Q: The target is an ABC transporter from Eubacteriales, possibly just one domain of it.

Target sequence: MLFDGLTVLENICVPQVIKGSQALQMENRARQLCTIFGIERIMEKYPAEISGGEKQRTAVARALMNHPSVILADEPTGNLDSKSCQAVIDAFQTAREQLQATIFMVTHDSYVASFCDRVIVLKDGCIFREVRNEGNRREFMDALLGVIREVGGESHDSE

Starting binder sequence: IIVDPRPSPLLDALSDDGSASDERREELRELLKRILRVLENGEPDDDIQVISESTDRLIVMARAMLRRVEENQ

Predicted structure:
């Protein structure tokens, strides 16, 4: 939940203010996160002045301020158009590389899954298959789609 | 259904080929228990952030992973 009385930048800084971090370090990190999530142009706007997708990216950036080692996300790109979805996925990949956080993400969208390095496909609440990206994204996507078809083979999309 | 985009050595403990050490398996087991306490009980943990309106699917994921780790012992 964003605070309507604070700008985007100020909302992102809240977790570090609570920890008592120094203002310059907070601002530098918050600006980096804004760039990663593509919200640097709205940093001085208030929540009432930005879109729902921009609010979502702001909330995600705020969650990353305290350097968490684990992030759990359920459909973090749900309801975004494909271009906004790609931008959020790219931002997670970049932040992961810089923050070295373990990200556990749940999605039903194989396109979203194709950007990950490791996908674990669940069936009936149990691990069905693991697919790893070996460096060739096209091969990874093909393997992932094949596994998804195997799980849903008794249950085609036309059903 | 997706897990960690960049595999850490910790997640290798999910493999059933025995490539992970006992220490890695115990680390993952303890992490998954911490995750479930956060998700099921609402216990705060400064090191774990949840970005979700609902925790049900995250709980299913964490339980499936914990089951796999315990089977690989």
């Amino acid at each position: 939940m964003l605070f309507d009385g604070l700008t985007v930048l100020e909302n992102i800084c809240v977790p570090q203010v609570i920890k008592g971090s120094q203002a310059l370090q907070m601002e530098n990190r918050a600006r980096q996160l804004c760039t990663i999530f593509g919200i640097e142009r709205i940093m001085e706007k208030y929540p009432a002045e930005i879109s729902g997708g921009e609010k979502q990216r702001t909330a995600v950036a705020r969650a990353l301020m305290n350097h968490p080692s684990v992030i759990l996300a359920d459909e973090p790109t749900g309801n975004l158009d494909s271009k906004s979805c790609q931008a959020v996925i790219d931002a997670f990949q970049t932040a992961r590389e810089q923050l070295q956080a373990t990200i556990f993400m749940v999605t039903h969208d194989s396109y979203v899954a194709s950007f990950c390095d490791r996908v674990i496909v669940l069936k009936d609440g149990c691990i069905f298959r693991e697919v790893r990206n070996e460096g060739n994204r096209r091969e990874f996507m093909d393997a992932l789609l094949g596994v998804i078809r195997e799980v849903g083979g008794e249950s085609h999309d036309s059903e | 259904i997706i897990v960690d985009p960049r595999p850490s050595p910790l997640l290798d403990a999910l493999s059933d080929d025995g490539s992970a050490s006992d220490e890695r398996r115990e680390e993952l087991r303890e992490l998954l228990k911490r995750i479930l306490r956060v998700l099921e009980n609402g216990e705060p943990d400064d090191d774990i952030q949840v970005i979700s309106e609902s925790t049900d699917r995250l709980i299913v994921m964490a339980r499936a992973m914990l089951r796999r780790v315990e089977e690989n012992q």

Every structure and binding effect discussed here is a computed prediction, not a measurement.

I'm deciding whether to order the P5V/L11Y/S54D variant. Is it predicted to bind better or worse than the starting design?

A: Neither; predicted binding is about the same. Binder P5 rests against target I103 and C116 and has a backbone hydrogen bond to D117, whereas V5 meets F92, Q93 and R96. Binder Y11 keeps leucine's contact with target F104 and hydrogen-bonds to the I103 backbone. Position 54 only grazes the target either way. The starting binder remains the working design.

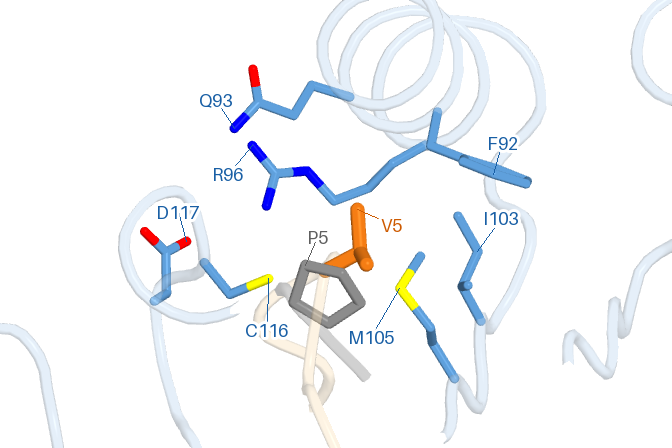
P5V near target F92, Q93, R96 and I103, with the old side chain gray, the new one orange and target residues blue. Each close-up shows one of several predicted models, with close polar atoms joined by dashes; the text follows the consensus of the predictions, so the two can differ.

Q: Is binding impaired by P5V alone?

A: No, it's predicted to be preserved. Valine gives up proline's packing and backbone bond, merely brushing target I103 and D117. That suggests the proline's contacts matter little in this design.

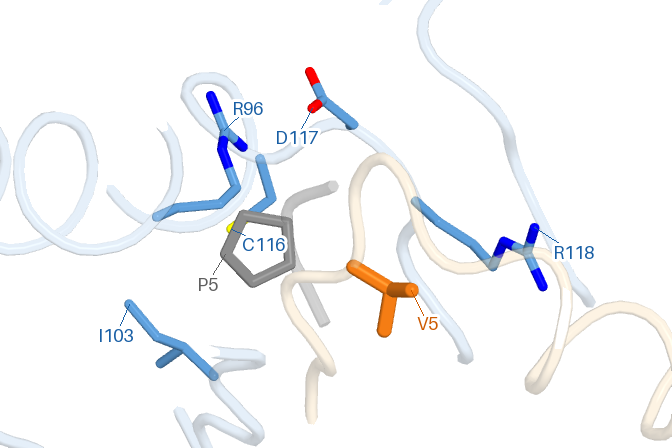
P5V with target I103, C116 and D117.

Q: Is binding better after R6M, or not?

A: Not better; the prediction is unchanged. Methionine lies against target R96 as arginine does. Removing a positive charge beside another might seem helpful, but no benefit shows, even with new backbone bonds from binder D4 and S8 to target D117 and R118.

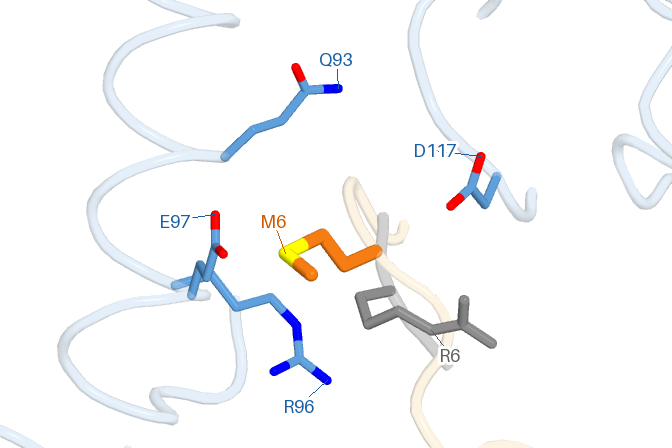
R6M beside target Q93 and R96.

Q: What's the verdict on I2V/I35L/L39Y?

A: Unfavourable, with far weaker predicted binding. In the working design, binder I2 lightly touches the target strands around F104 and I120, while I35 and L39, in the second helix, sit against target L72. The variant has no reliable modelled placement, so there are no new contacts to compare. Reshaping the hydrophobic surface over L72 may contribute, but no single mutation can be blamed. All are dropped.

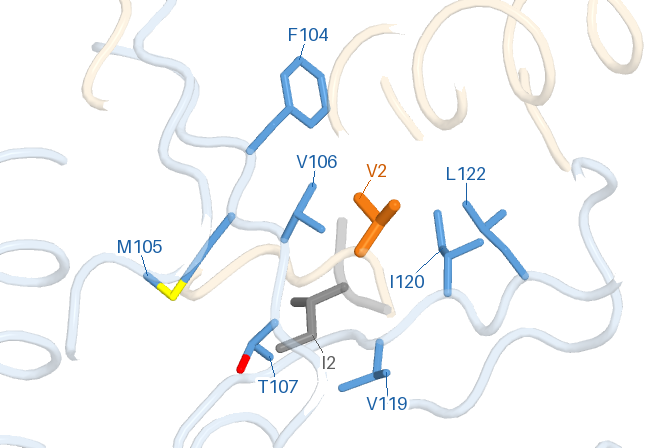
I2V among target F104, M105, V119 and I120.

Q: Comment on whether D4A favours or disfavours binding.

A: It does neither in the prediction. Binder D4, in the first strand, skims target R96, T102, I103 and R118. Alanine makes a backbone hydrogen bond with R118. The aspartate forms no salt bridge with those arginines, which may be why its charge is dispensable.

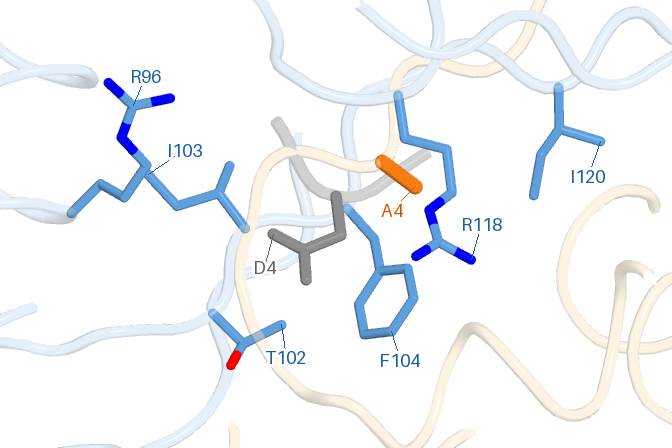
D4A near target R96, I103 and R118.

Q: Would S8D bind better or worse than the working design?

A: Neither; it's expected to bind about equally. Binder S8, in the loop after the first strand, is at the fringe of target T102 and R118. Aspartate accepts a hydrogen bond from T102, but such a bond may do little more than replace one with water.

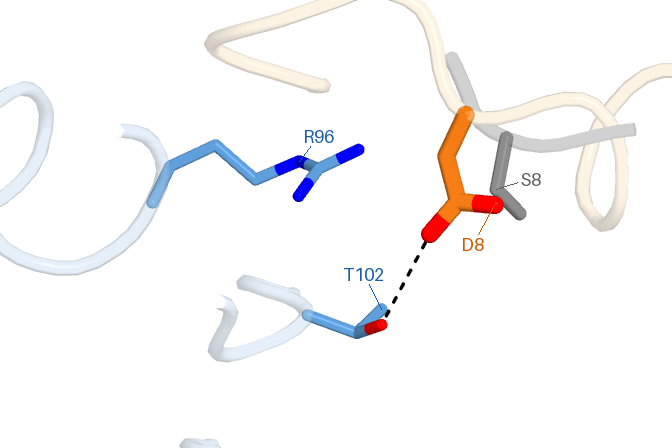
S8D with target R96 and T102.

Q: Does L11Q impair binding?

A: No, modelled binding holds. Glutamine, in the binder's first helix, keeps leucine's contact with target F104 and its backbone bond to R118, and also reaches T102. The position apparently tolerates a polar side chain.

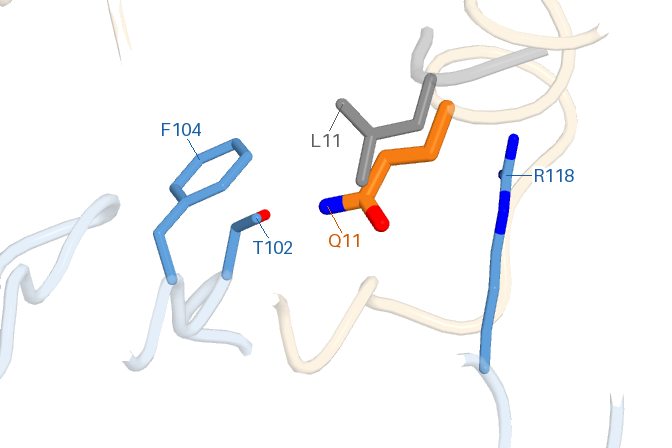
L11Q with target T102, F104 and R118.

Q: Is binding any better after D4N?

A: No, it's computed to be unchanged, although the first strand shifts. Binder N4 trades aspartate's glancing contacts for backbone pairing with target M105 and packing against M105 and C116. Binder I1 loses its backbone bond to target T107, so gains and losses may cancel.

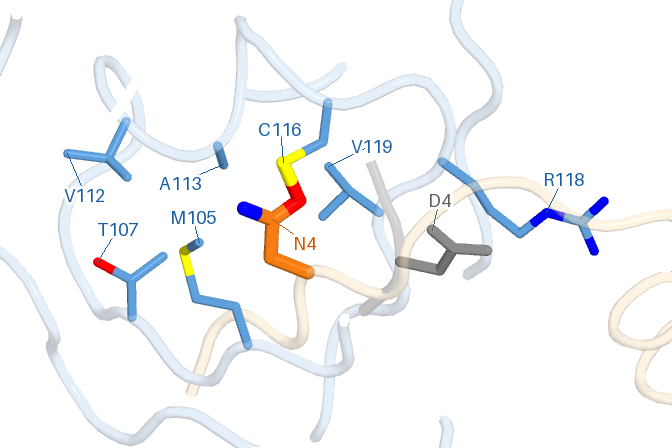
D4N near target M105 and C116, with the old binder laid onto the new pose.

Q: And the verdict on M65S?

A: Neutral, with predicted binding unchanged. Binder M65, in the third helix, leans on target F104. The small, polar serine loses that contact and only brushes I127. Binder L11 and M61 also cover F104 in the working design, which perhaps makes M65 expendable.

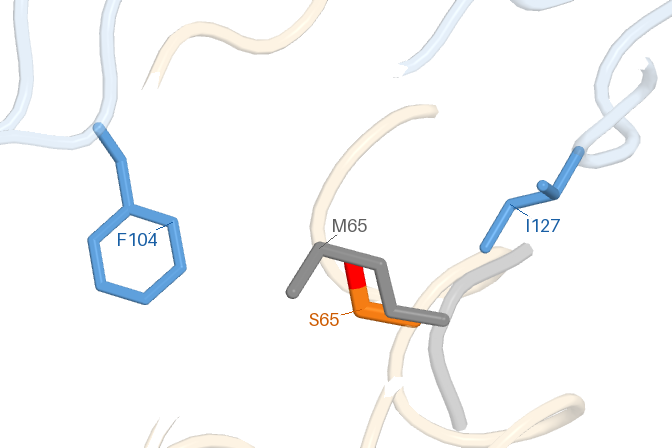
M65S with target F104 and I127.

Q: Does S52T/S54D/M65F favour or disfavour binding?

A: It's predicted to do neither. Both binder serines hardly reach target D74. T52 now contacts A73 and D74 and bonds to the D74 backbone, while F65 extends from target F104 to I120 and I127. However, binder D54 puts a negative charge near D74, and binder I51 loses contact with V60 and A63 and its backbone bond to D74. These effects plausibly offset one another.

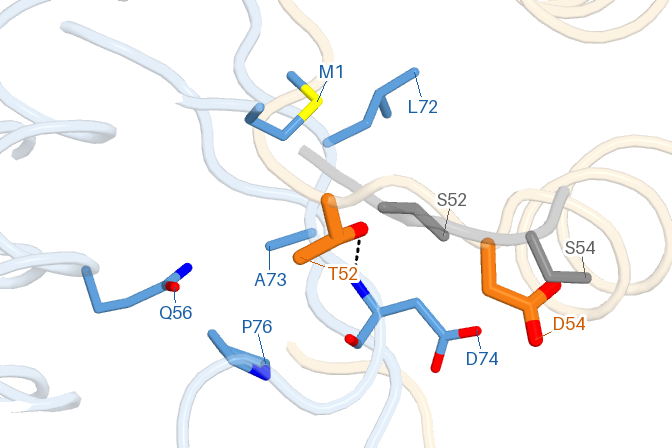
S52T and S54D near target L72, A73 and D74.

Q: If I order Q49K, should I expect better or worse binding?

A: Neither; the prediction is about level. In the binder's second strand, lysine keeps glutamine's contacts with target A63 and P68 and its backbone pairing with V70 and L72. Such pairing needs no particular side chain, which probably explains the tolerance. The working design is still the starting binder.

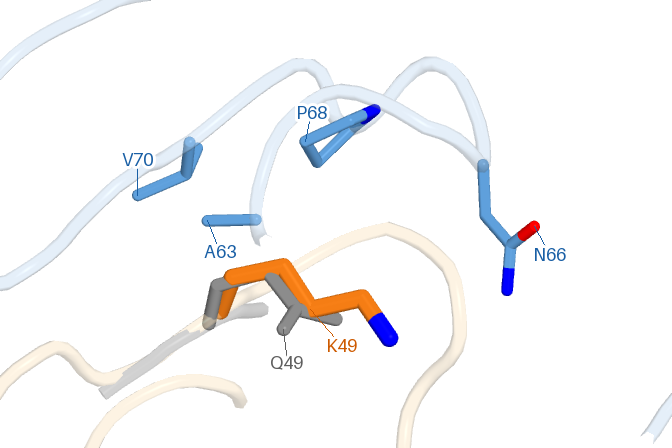
Q49K with target A63, P68 and V70.

Q: Is binding impaired by P5V/R6M/P7N?

A: Not at all; it's predicted to be enhanced. Binder V5 pairs its backbone with target R118, where proline bonds to D117. M6 goes beyond arginine's contact with R96 to reach Q93, I103 and C116, a partly hydrophobic site suited to a flexible, nonpolar chain. N7 keeps proline's contact with D117 and hydrogen-bonds to R118.

Proline has no backbone NH, so replacing both may let the strand settle better. P5V and R6M are each neutral alone, and P7N is untested alone, so the gain could come from P7N or the combination. This variant becomes the working design.

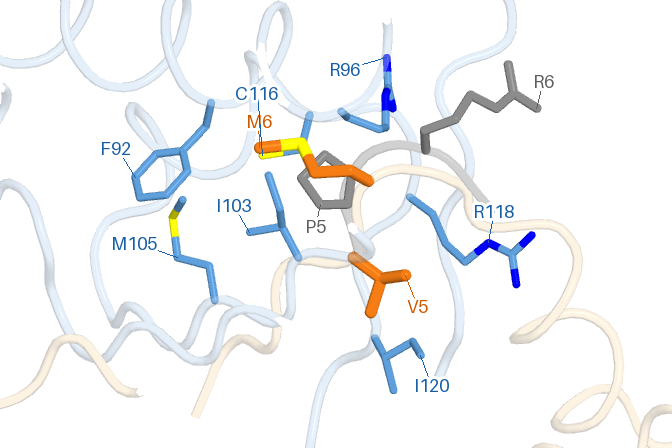
R6M and P5V with target R96, I103, C116 and R118.

Q: Is binding better after L11G/L39Y/S54F, or not?

A: Not better; it's modelled as about equal. Binder G11 loses target F104 but keeps the backbone bond to R118. Y39 gives up leucine's contact with target L72, while F54 moves onto L72, possibly compensating. So L39Y, part of the earlier large drop, is tolerated in this setting. These mutations aren't kept.

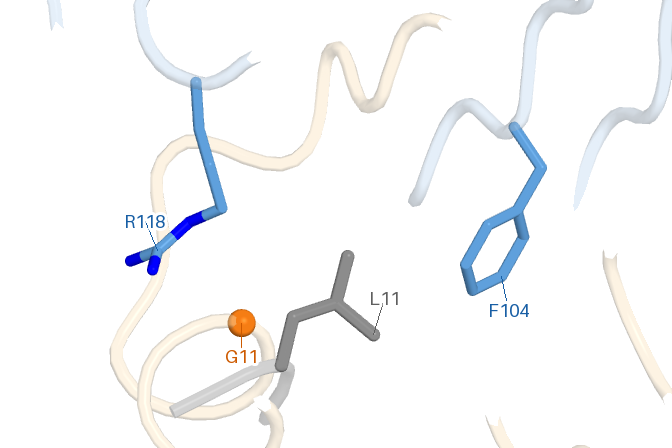
L11G with target F104 and R118.

Q: What's the verdict on L14V/A64L/R67K?

A: Neutral; expected binding doesn't move. Binder position 14 stays at the edge of target I120 and I127. The larger L64 adds G125 to alanine's contacts with L122 and C126. K67 loses arginine's hydrogen bond to the target G125 backbone, and binder R68 loses its bond to I127, though binder D17 gains a salt bridge with R132. It looks like an even trade.

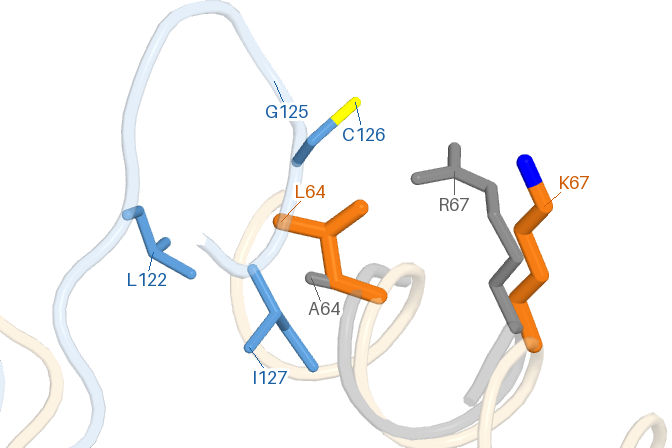
A64L and R67K beside target L122, G125 and C126.

Q: Comment on whether I35V favours or disfavours binding.

A: Neither, as predicted. Valine is one carbon smaller than isoleucine but similarly branched and hydrophobic, and it still reaches target L72, which seems to be enough. The working design keeps I35.

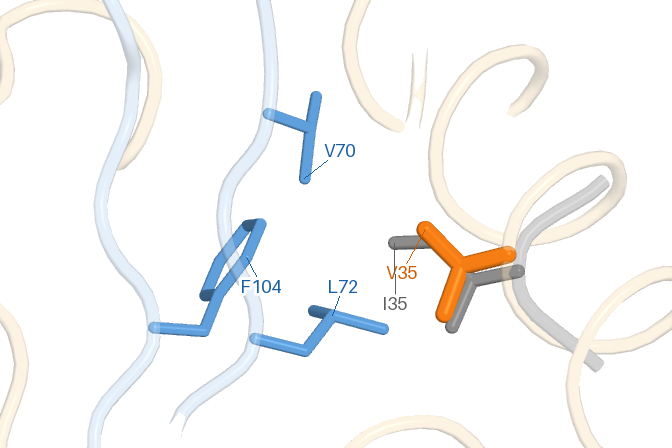
I35V with target V70, L72 and F104.

Q: I'm considering I1M. Does it bind better or worse than the working design?

A: Better; predicted binding improves. In the working design, binder I1 pairs its backbone with target L122 and rests against it, and methionine does the same. The contacts therefore don't explain the gain, though a longer, unbranched chain might fit more easily. I1M joins the working design.

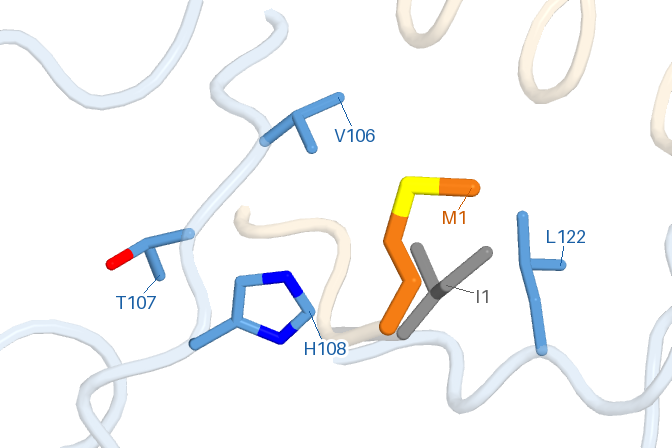
I1M with target V106, T107 and L122.

Q: Does D4A/S15A/L28F impair binding?

A: No, it's enhanced in the prediction. Binder A4 keeps its backbone pairing with target M105, and its packing shifts from M105 and C116 to A113 and C116, nonpolar neighbours that should suit a methyl group better than a charge. A15 loses serine's hydrogen bonds to target E130 and R132. F28, in the second helix, reaches target F104, which leucine doesn't consistently do.

D4A alone is neutral in the starting binder, where that residue sits differently, so none of these mutations can take sole credit. All are carried forward.

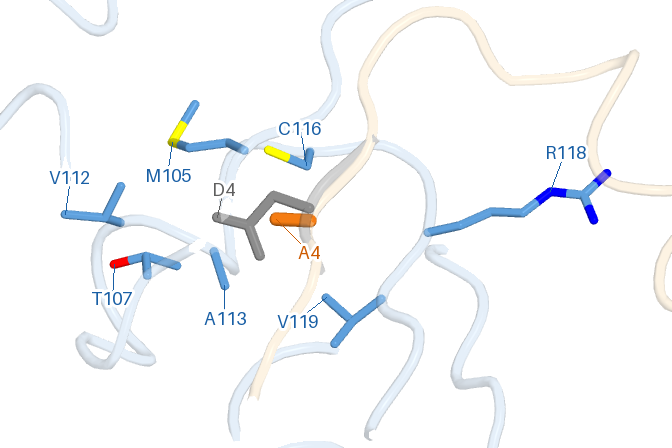
D4A with target M105, A113 and C116.

Q: Which design is best overall?

A: That last variant, I1M/D4A/P5V/R6M/P7N/S15A/L28F relative to the start. It's predicted to bind far better than the starting binder, with a confidently modelled interface.

Final sequence: MIVAVMNSPLLDALADDGSASDERREEFRELLKRILRVLENGEPDDDIQVISESTDRLIVMARAMLRRVEENQ

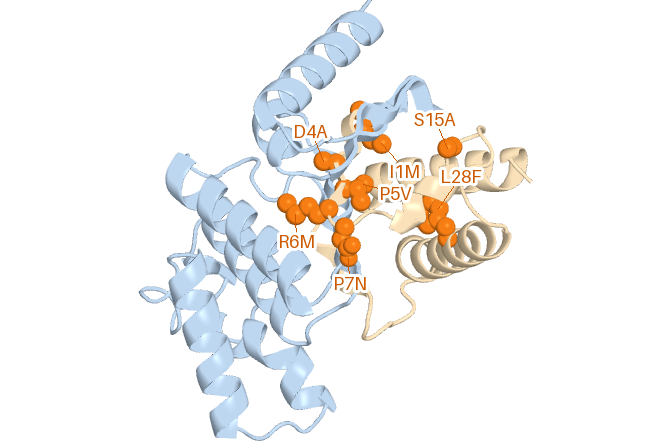
The final complex, with the target pale blue, the binder pale orange and side chains that differ from the start as orange spheres.

Q: What does this target want from a binder?

A: The predictions favour strand pairing backed by hydrophobic packing. The binder's first strand bonds to the backbones of target I103, M105 and T107 on one side and D117, R118, I120 and L122 on the other. The favoured version has methionine at 1, a small nonpolar residue at 4, methionine at 6 reaching F92 and I103, and valine and asparagine replacing the prolines at 5 and 7. Only M1's benefit is shown in isolation.

A second binder stretch, D47 to I51, pairs with target S69 to D74, with hydrophobic I51 against V60, A63 and F92. Nonpolar binder residues 35, 39, 48, 50 and 58 cover target L72, while L11, F28, M61 and M65 surround F104. Binder D12 meets target R118 and R132, and binder R57 meets D74 and E75, though these charge pairs are untested.

The predictions warn most against changing positions 2, 35 and 39 together as in I2V/I35L/L39Y. They also give little reason to chase isolated extra contacts at tolerant positions such as 8, 11 and 65.